Reshaping a minibinder against an IrrE N-terminal-like domain

The surface this binder covers runs from a hydrophobic patch, built around a proline, a leucine and a tryptophan, past the start of a short helix to a cluster of acidic and aromatic side chains. It belongs to an IrrE N-terminal-like domain-containing protein from the Bacteroidota/Chlorobiota group.

The target sequence is: MSPDLVKILSFLDEVGIEYELTPLSGESFLPGISIGNGRLLIDVAQLKHPGDVLHEAGHIAVELPEDRPKLSGNVEEHKPNAAKLEIGVILWTWAAIVYLDLDPAIVFHEEGYRGASTWYIEQFSQGNYIGLPLLKWMGLTGGPQSLEPFPHMTQWLRPAPEESLS

The 86-residue helical binder starts as: MSEEERSDKDFARYFRGDLEALVKFIKQLIKMVSKMADEETRKEFIRLGKKLIKLAKNAKSEEEKEEVLKFADKVLDALEKVIGRR

Folding the sequences together gives this model.
Amino acid sequence: MSPDLVKILSFLDEVGIEYELTPLSGESFLPGISIGNGRLLIDVAQLKHPGDVLHEAGHIAVELPEDRPKLSGNVEEHKPNAAKLEIGVILWTWAAIVYLDLDPAIVFHEEGYRGASTWYIEQFSQGNYIGLPLLKWMGLTGGPQSLEPFPHMTQWLRPAPEESLS
Amino acid sequence: MSEEERSDKDFARYFRGDLEALVKFIKQLIKMVSKMADEETRKEFIRLGKKLIKLAKNAKSEEEKEEVLKFADKVLDALEKVIGRR
């Protein structure tokens, strides 16, 4: 098991994202990873890019708590607003890369992101945080209790909307 | 919180009090998509961005502002279909 994957799995434990290390016998959207009932299913032997685990964790993280257990398969294909969440997931992943002190290329690898991996790394390294309004809207950063700007995260898992906010 | 405030469908309405910020955000997304889209798609989003700017600038009534939010939401959906592949 690679050192980067160990860091990522330790992070999932820290923030409360459930996962299971298990053989995957069917075809999956990504090599060695799937989502079932809101949990990551990881086949370490088939996993090509450890950073894909972090990105898929981001999809679980930005989902509303009440909907999170319903996540399965390719979340981008079947959700009314899944594409809007993808912009947020990309930036969430950057915050995680910074937090874990990972090489960004582990996540933004050359086989992903429609060939834009280097561009994402460049933009985020320069402080151009495309997607930040989405993370703020989700309640993940920039809230009243935040003392530091993004990439500091107030929390890693999207909270339920508060009933009494005005 | 109302169901509308808890829905992902309400993201554009996050900007209800600041249509200028909404326009700025969508312009940033158009810039991002332009790095991964073909020329025809890029031209389409530039046209959509210009239309959004005009609508937001001219919106005065609550009905006109609601129209801006609805249009912005459709532009966001289209942008994210281009972005939403790994």

Every structure and outcome here is a model's prediction, and none has been checked by experiment. Each candidate adds mutations to the best design so far, the incumbent, and is compared with it. Mutations always refer to the binder.

Does predicted binding go up, go down or stay flat with M1K and F11T? The binder's Met1 has no steady contact, while its Phe11, in the first helix, rests on the target's Pro133, Leu134 and Trp137.

It goes down. Thr11 hydrogen bonds to the target's Lys84 but leaves the hydrophobic patch, and Lys1 finds no partner. The pose shifts, and the second helix loses contacts with the target's Ile87 and Tyr120. A small polar side chain probably cannot replace the ring.

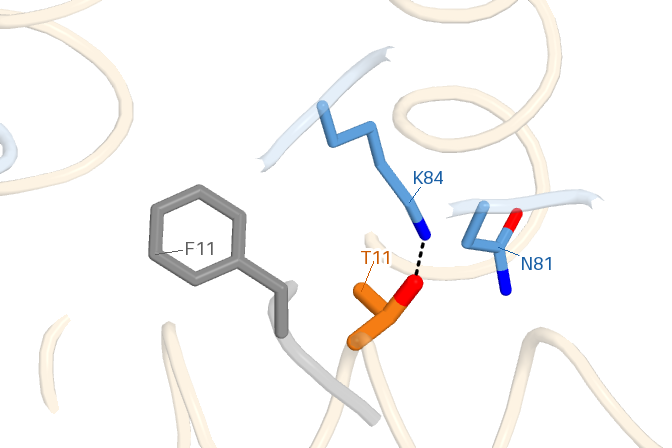
F11T near the target's Asn81 and Lys84, with the old binder laid onto the new pose, the old side chain in gray, the new one in orange and target residues in blue. In every panel, a dashed line is a polar contact in that particular model; the discussion ignores those that don't recur across predictions.

How does a candidate with R85Y and R86F compare with the incumbent? In the binder's tail, Arg85 only grazes the target's Glu76, while Arg86 forms salt bridges with Asp52 and Glu56 and lies against His55 and Tyr113.

Its predicted affinity matches closely. Tyr85 settles against the target's His55 and Tyr113 and hydrogen bonds to Asp52 and His109, while Phe86 meets Phe29 and Leu30. The aromatic contacts may simply offset the lost salt bridges.

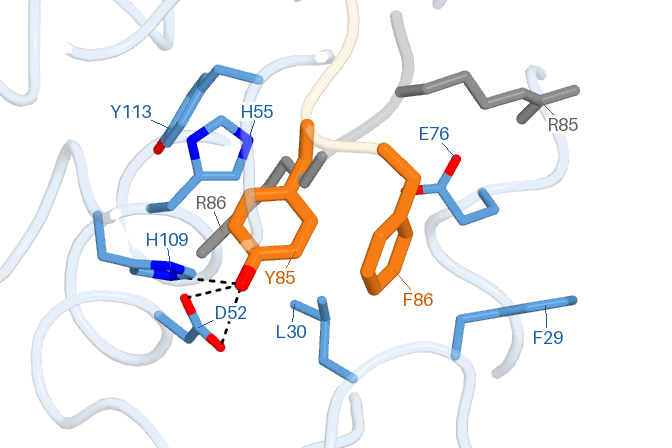
R85Y and R86F among the target's Phe29, Leu30, Asp52, His55, His109 and Tyr113, with the old binder laid onto the new pose.

What should we expect from F15T and E80L? The binder's Phe15 touches the target's Pro133, and its Glu80, in the fourth helix, touches Ala83.

They probably weaken binding a great deal. The model can no longer place the binder with confidence, so there are no new contacts to read. Removing a ring from the hydrophobic patch could be responsible, as could removing an acid from beside the start of a target helix.

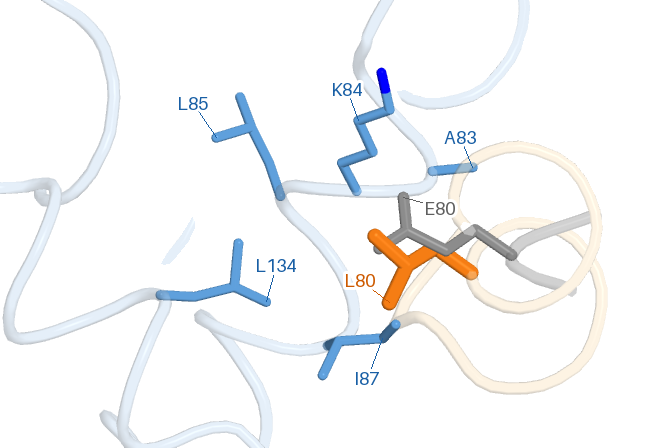
E80L near the target's Ala83, Lys84 and Leu85, with the variant laid onto the earlier design's pose.

Do E3K and E80D make the binder hold more tightly or more loosely? Its Glu3 has no lasting contact, and Glu80 again starts against the target's Ala83.

More tightly, the model predicts, and this becomes the incumbent. Lys3 stays free, but Asp80 hydrogen bonds to the backbone of the target's Lys84, Leu85 and Glu86. The first turn of a helix has unpaired backbone NH groups that suit a carboxylate. That is a plausible source of the gain, though the two mutations are not separated.

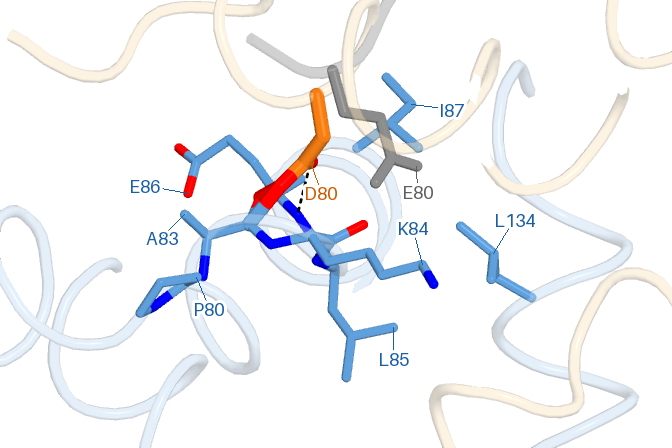
E80D beside the target's Ala83, Lys84, Leu85 and Glu86.

Which way does binding move with S7E and I83M? The binder's Ser7 brushes the target's Trp137, and Ile83, in the tail, sits against Glu86.

Down, in the prediction. Glu7 holds no contact, and Met83 lies against the target's Ile87. The binder's Arg85 gains a salt bridge to Glu56, but its Asp8 loses the target's Asn81, Trp137 and Arg158. Those losses may outweigh the gain in this setting.

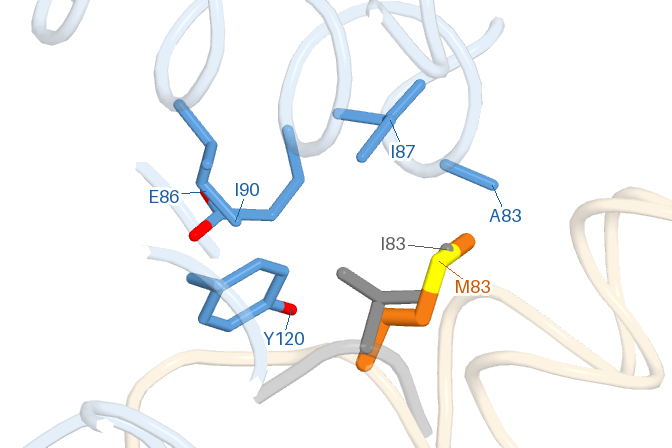
I83M near the target's Ala83, Glu86 and Ile87.

How do E4S and A72F measure up? Neither Glu4, in the binder's first helix, nor Ala72, in its fourth, keeps any contact with the target.

This candidate is predicted to outperform the incumbent by a wide margin and replaces it. Neither new residue touches the target steadily either. Elsewhere, the binder's Tyr14 gains the target's Pro133 and Lys136 and its Phe11 gains Lys84, while Asp8 and Phe25 lose some contacts. Phe72 might alter how the binder's helices sit together, but the contacts do not explain so large a gain.

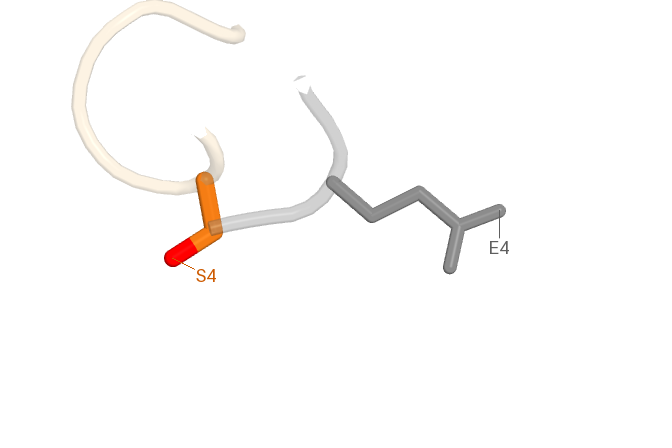
E4S, with no target residue close enough to be drawn.

What are M36I and G84K likely to do? The binder's Met36, in the second helix, leans on the target's Arg114, and its Gly84 skims Glu76.

They probably strengthen binding, and both are carried forward. Ile36 makes a backbone hydrogen bond with the target's Arg114, while the binder's Val82 loses one. The new Lys84 only brushes the target's Glu86, but the binder's Ile83 and Arg85 now rest on Glu86 and Glu76. A positive charge, or a stiffer tail without glycine, may suit these acidic surroundings, though neither mutation can claim the credit alone.

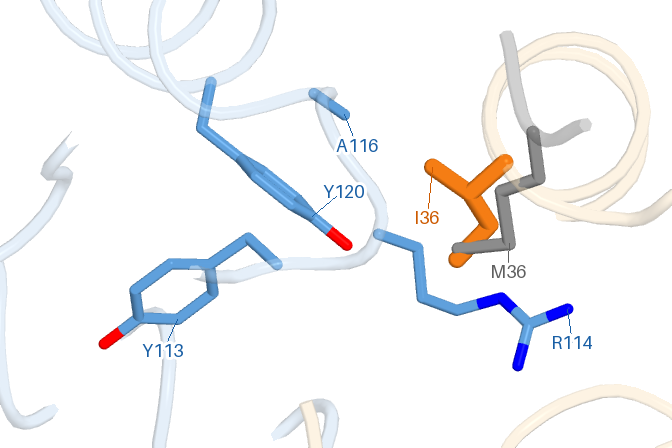
M36I beside the target's Tyr113, Arg114, Ala116 and Tyr120.

Is the hold tighter or looser with S7E and E40K? The binder's Ser7 now lightly touches the target's Leu64, Trp137 and Arg158, and Glu40, in the third helix, has no partner.

Neither; it is predicted to bind about as well. Glu7 remains at the fringe and Lys40 stays free, while the binder's Arg85 picks up the target's His59. Both charges probably face mostly solvent.

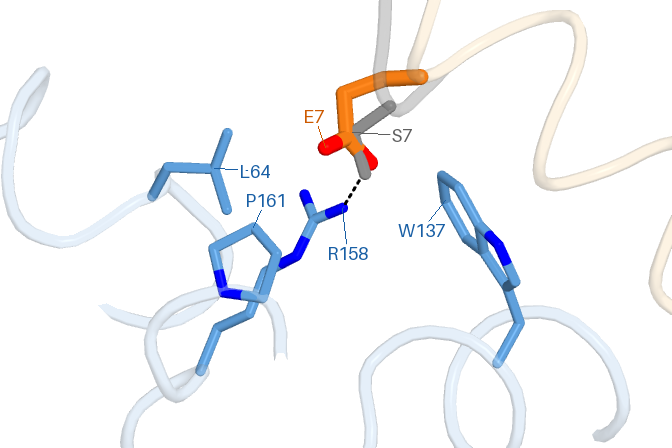
S7E near the target's Leu64, Trp137, Arg158 and Pro161.

Is it up, down or flat for F11L and K35L? The binder's Phe11 covers the target's Lys84, Pro133, Leu134 and Trp137, and its Lys35 lies along Trp119.

Predicted binding goes sharply down. Leu35 keeps the target's Trp119, and Leu11 keeps its neighbors except Pro133. Leucine is hydrophobic but lacks the reach and flat face of a ring, which suggests that shape matters at position 11. K35L may also contribute.

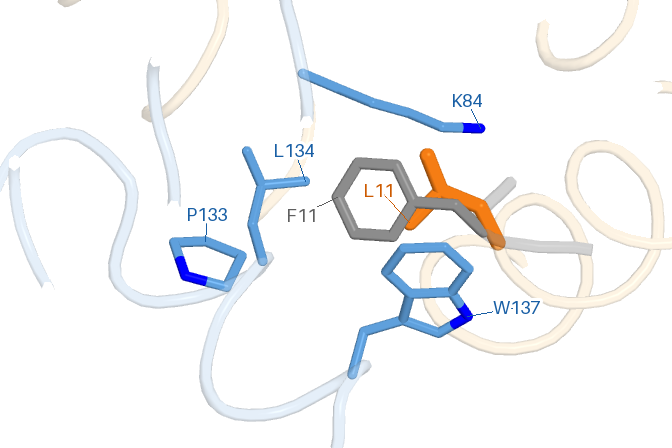
F11L against the target's Lys84, Pro133, Leu134 and Trp137.

Where do I83M and R86Q stand against the incumbent? The binder's Ile83 touches the target's Ala83 and Glu86. Its Arg86 forms a salt bridge with Asp52, rests on His55 and hydrogen bonds to Tyr113.

They are about level in predicted affinity. Met83 keeps the same neighbors, and both it and the binder's Val82 make backbone hydrogen bonds with the target's Arg114. Gln86 lets go altogether. Either the new bonds compensate, or the terminal arginine contributes less than its contacts suggest.

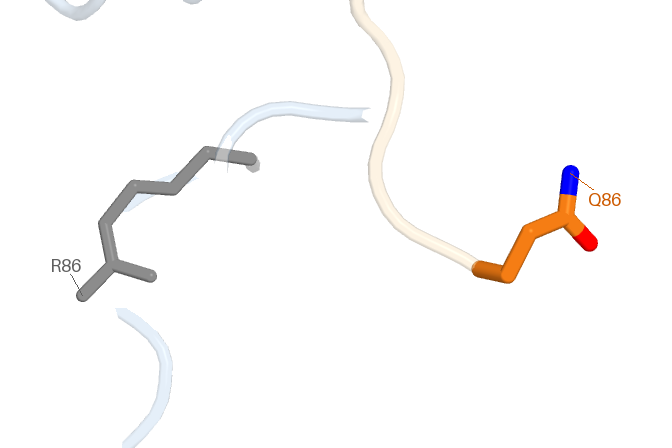
R86Q, with the old binder laid onto the new pose and no target residue close enough to be drawn.

What might S7E and D10E do to binding? The binder's Ser7 and Asp10 both graze the target's Trp137, with Ser7 also near Leu64 and Arg158.

Probably nothing. Both glutamates reach the target's Trp137, and Glu7 forms a salt bridge with Arg158. The binder's Lys3 also pairs with the target's Glu66 and Asp67. Exposed salt bridges compete with water, which may be why they bring no clear benefit.

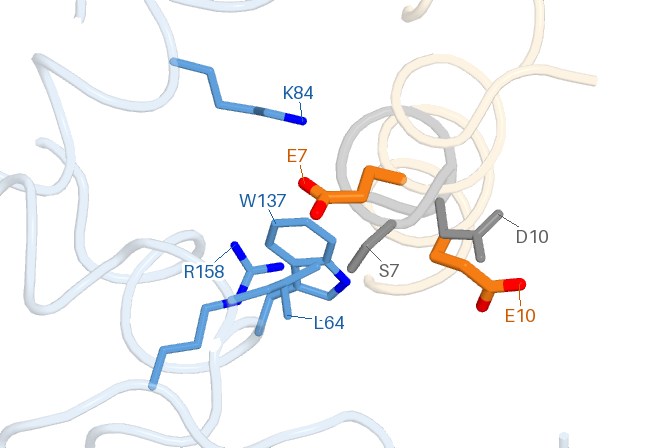
S7E and D10E near the target's Leu64, Lys84, Trp137 and Arg158.

Do S7E and I83M tighten or loosen the present incumbent? Its Ser7 sits at the edge of the target's Trp137, and its Ile83 against Ala83 and Glu86.

Neither, according to the model. Glu7 rests on the target's Trp137, and the binder's Met83 and Val82 make backbone hydrogen bonds with Arg114. This time Asp8 loses nothing. The same pair fared worse earlier, so its effect seems to depend on the surrounding design.

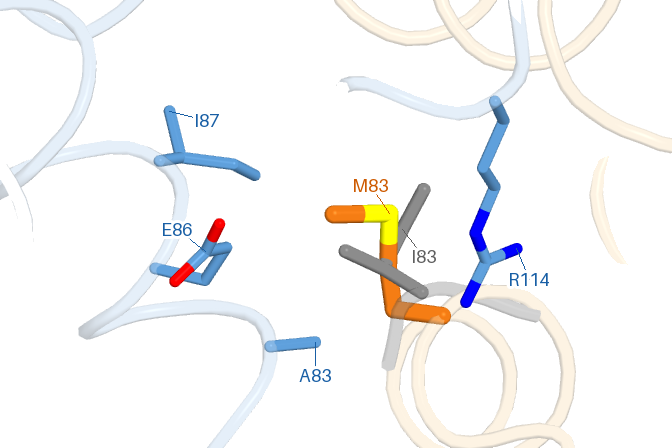
I83M beside the target's Ala83, Glu86, Ile87 and Arg114.

Do S7E and S34K move binding up or down? The binder's Ser7 has only its light contacts around the target's Trp137, and Ser34, in the second helix, has no steady ones.

The prediction is flat. Glu7 now touches the target's Pro161, Lys34 stays free, and the binder's Ser4 hydrogen bonds to the target's Asp67. Glu7 keeps changing partners between candidates, which suggests it has no well-defined site.

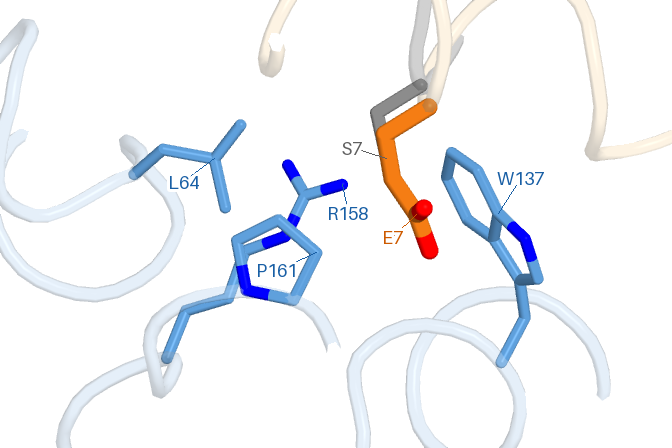
S7E with the target's Leu64, Trp137, Arg158 and Pro161.

How does the incumbent compare with a candidate carrying K35Q and R86E? The binder's Lys35 lies on the target's Trp119, and its Arg86 engages Asp52, His55 and Tyr113.

The two are closely matched in computed affinity. Gln35 keeps the target's Trp119, while Glu86 merely brushes Phe29. The binder's Arg85 and Leu79 lose contacts, and its Asp8 and Ile83 gain hydrogen bonds. With even a charge reversal tolerated, the terminal salt bridge looks dispensable.

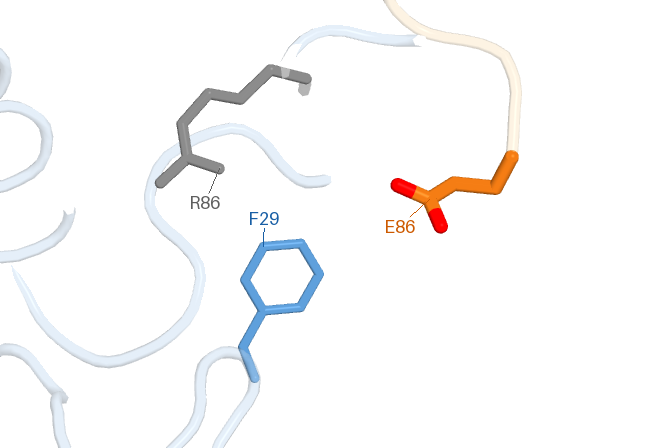
R86E near the target's Phe29, with the old binder laid onto the new pose.

What effect should E5T and F11Q have? The binder's Glu5 has no steady partner, and its Phe11 spans the target's Lys84, Pro133, Leu134 and Trp137.

They probably weaken binding severely. Thr5 stays free. Gln11 hydrogen bonds to the target's Lys84 and still touches Trp137, but gives up Pro133 and Leu134, and the binder's Arg85 loses Phe29 and Glu76. As with threonine, a hydrogen bond at position 11 seems a poor trade for covering the hydrophobic patch.

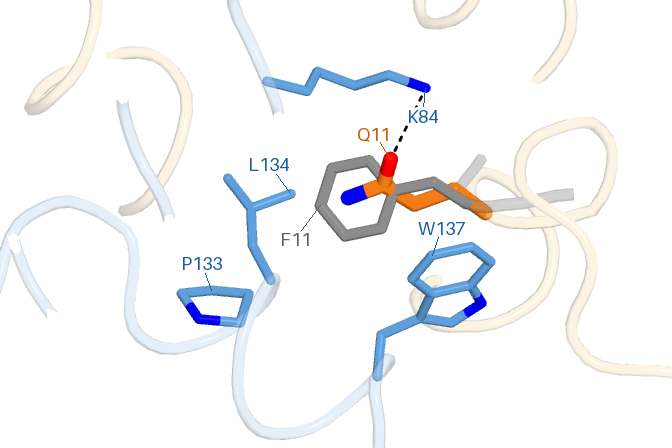
F11Q among the target's Lys84, Pro133, Leu134 and Trp137.

Does the binder hold more tightly or more loosely with Y14F and L76V? Its Tyr14 rests on the target's Pro133, Lys136 and Trp137, and its Leu76 grazes Lys84.

It is expected to bind about as well. Phe14 keeps the same partners, so the ring probably matters more than the hydroxyl. Val76 settles against the target's Lys84, while the binder's Leu79 and Ile83 lose contacts on the same target helix.

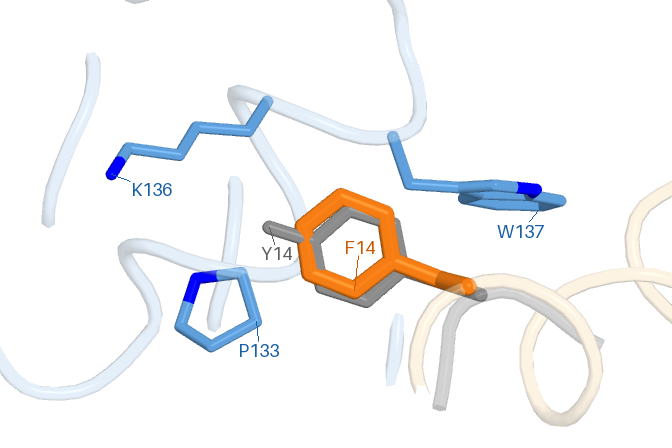
Y14F against the target's Pro133, Lys136 and Trp137.

Up, down or flat with S4P and D80E? The binder's Ser4 has no steady contact, and its Asp80 now hydrogen bonds to the backbone of the target's Asn81, Ala82 and Ala83.

Flat, the model says. Pro4 skims the target's Glu162, and Glu80 bonds to the backbone of Ala82, Ala83 and Lys84. In this setting either acid can apparently cap the helix, so the earlier gain cannot be put down simply to aspartate being shorter.

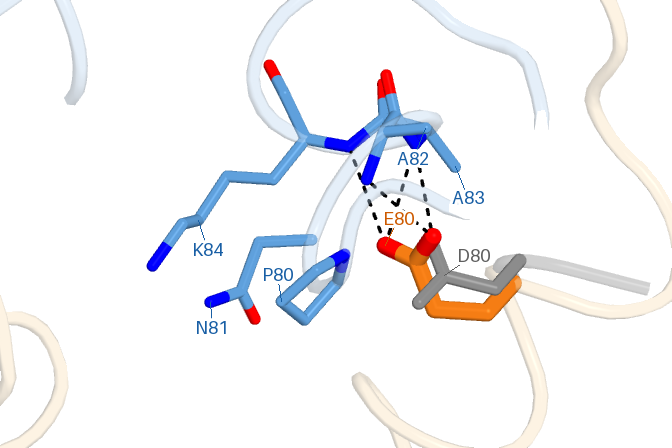
D80E beside the target's Pro80, Asn81, Ala82, Ala83 and Lys84.

The best design overall carries E3K, E4S, M36I, A72F, E80D and G84K. It is predicted to bind far better than the starting design, and the model is confident in its interface.

Its sequence is: MSKSERSDKDFARYFRGDLEALVKFIKQLIKMVSKIADEETRKEFIRLGKKLIKLAKNAKSEEEKEEVLKFFDKVLDALDKVIKRR

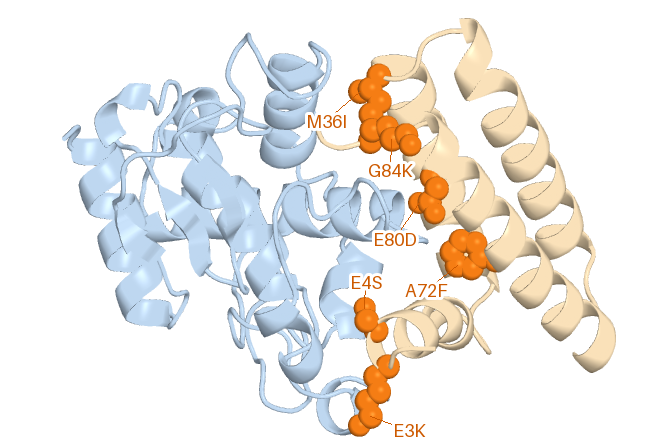
The whole final complex, with the target in pale blue, the binder in pale orange and the side chains that differ from the start as orange spheres.

The predictions favor aromatic rings over the target's Pro133, Leu134 and Trp137, supplied by the binder's Phe11, Tyr14, Phe15 and Phe25. The evidence is strongest at position 11, where candidates with threonine, leucine or glutamine all fall short, although each carries a second mutation. Position 14 accepts tyrosine or phenylalanine.

They also favor an acid at binder position 80, facing the backbone where the target's helix begins around Ala82. Nearby, the binder's Met32 and Leu79 give hydrophobic cover to the target's Ile87, and lysine or glutamine at binder position 35 lies along Trp119. Ser4 with Phe72, and Ile36 with Lys84, are worth keeping as pairs in the binder, even though the first pair has no steady contact with the target.

The binder's terminal position 86 tolerates very different side chains, and extra charges at the rim bring no predicted gain. What the predictions argue against is shrinking Phe11 or making it polar, and giving up the ring at position 15 together with the acid at position 80.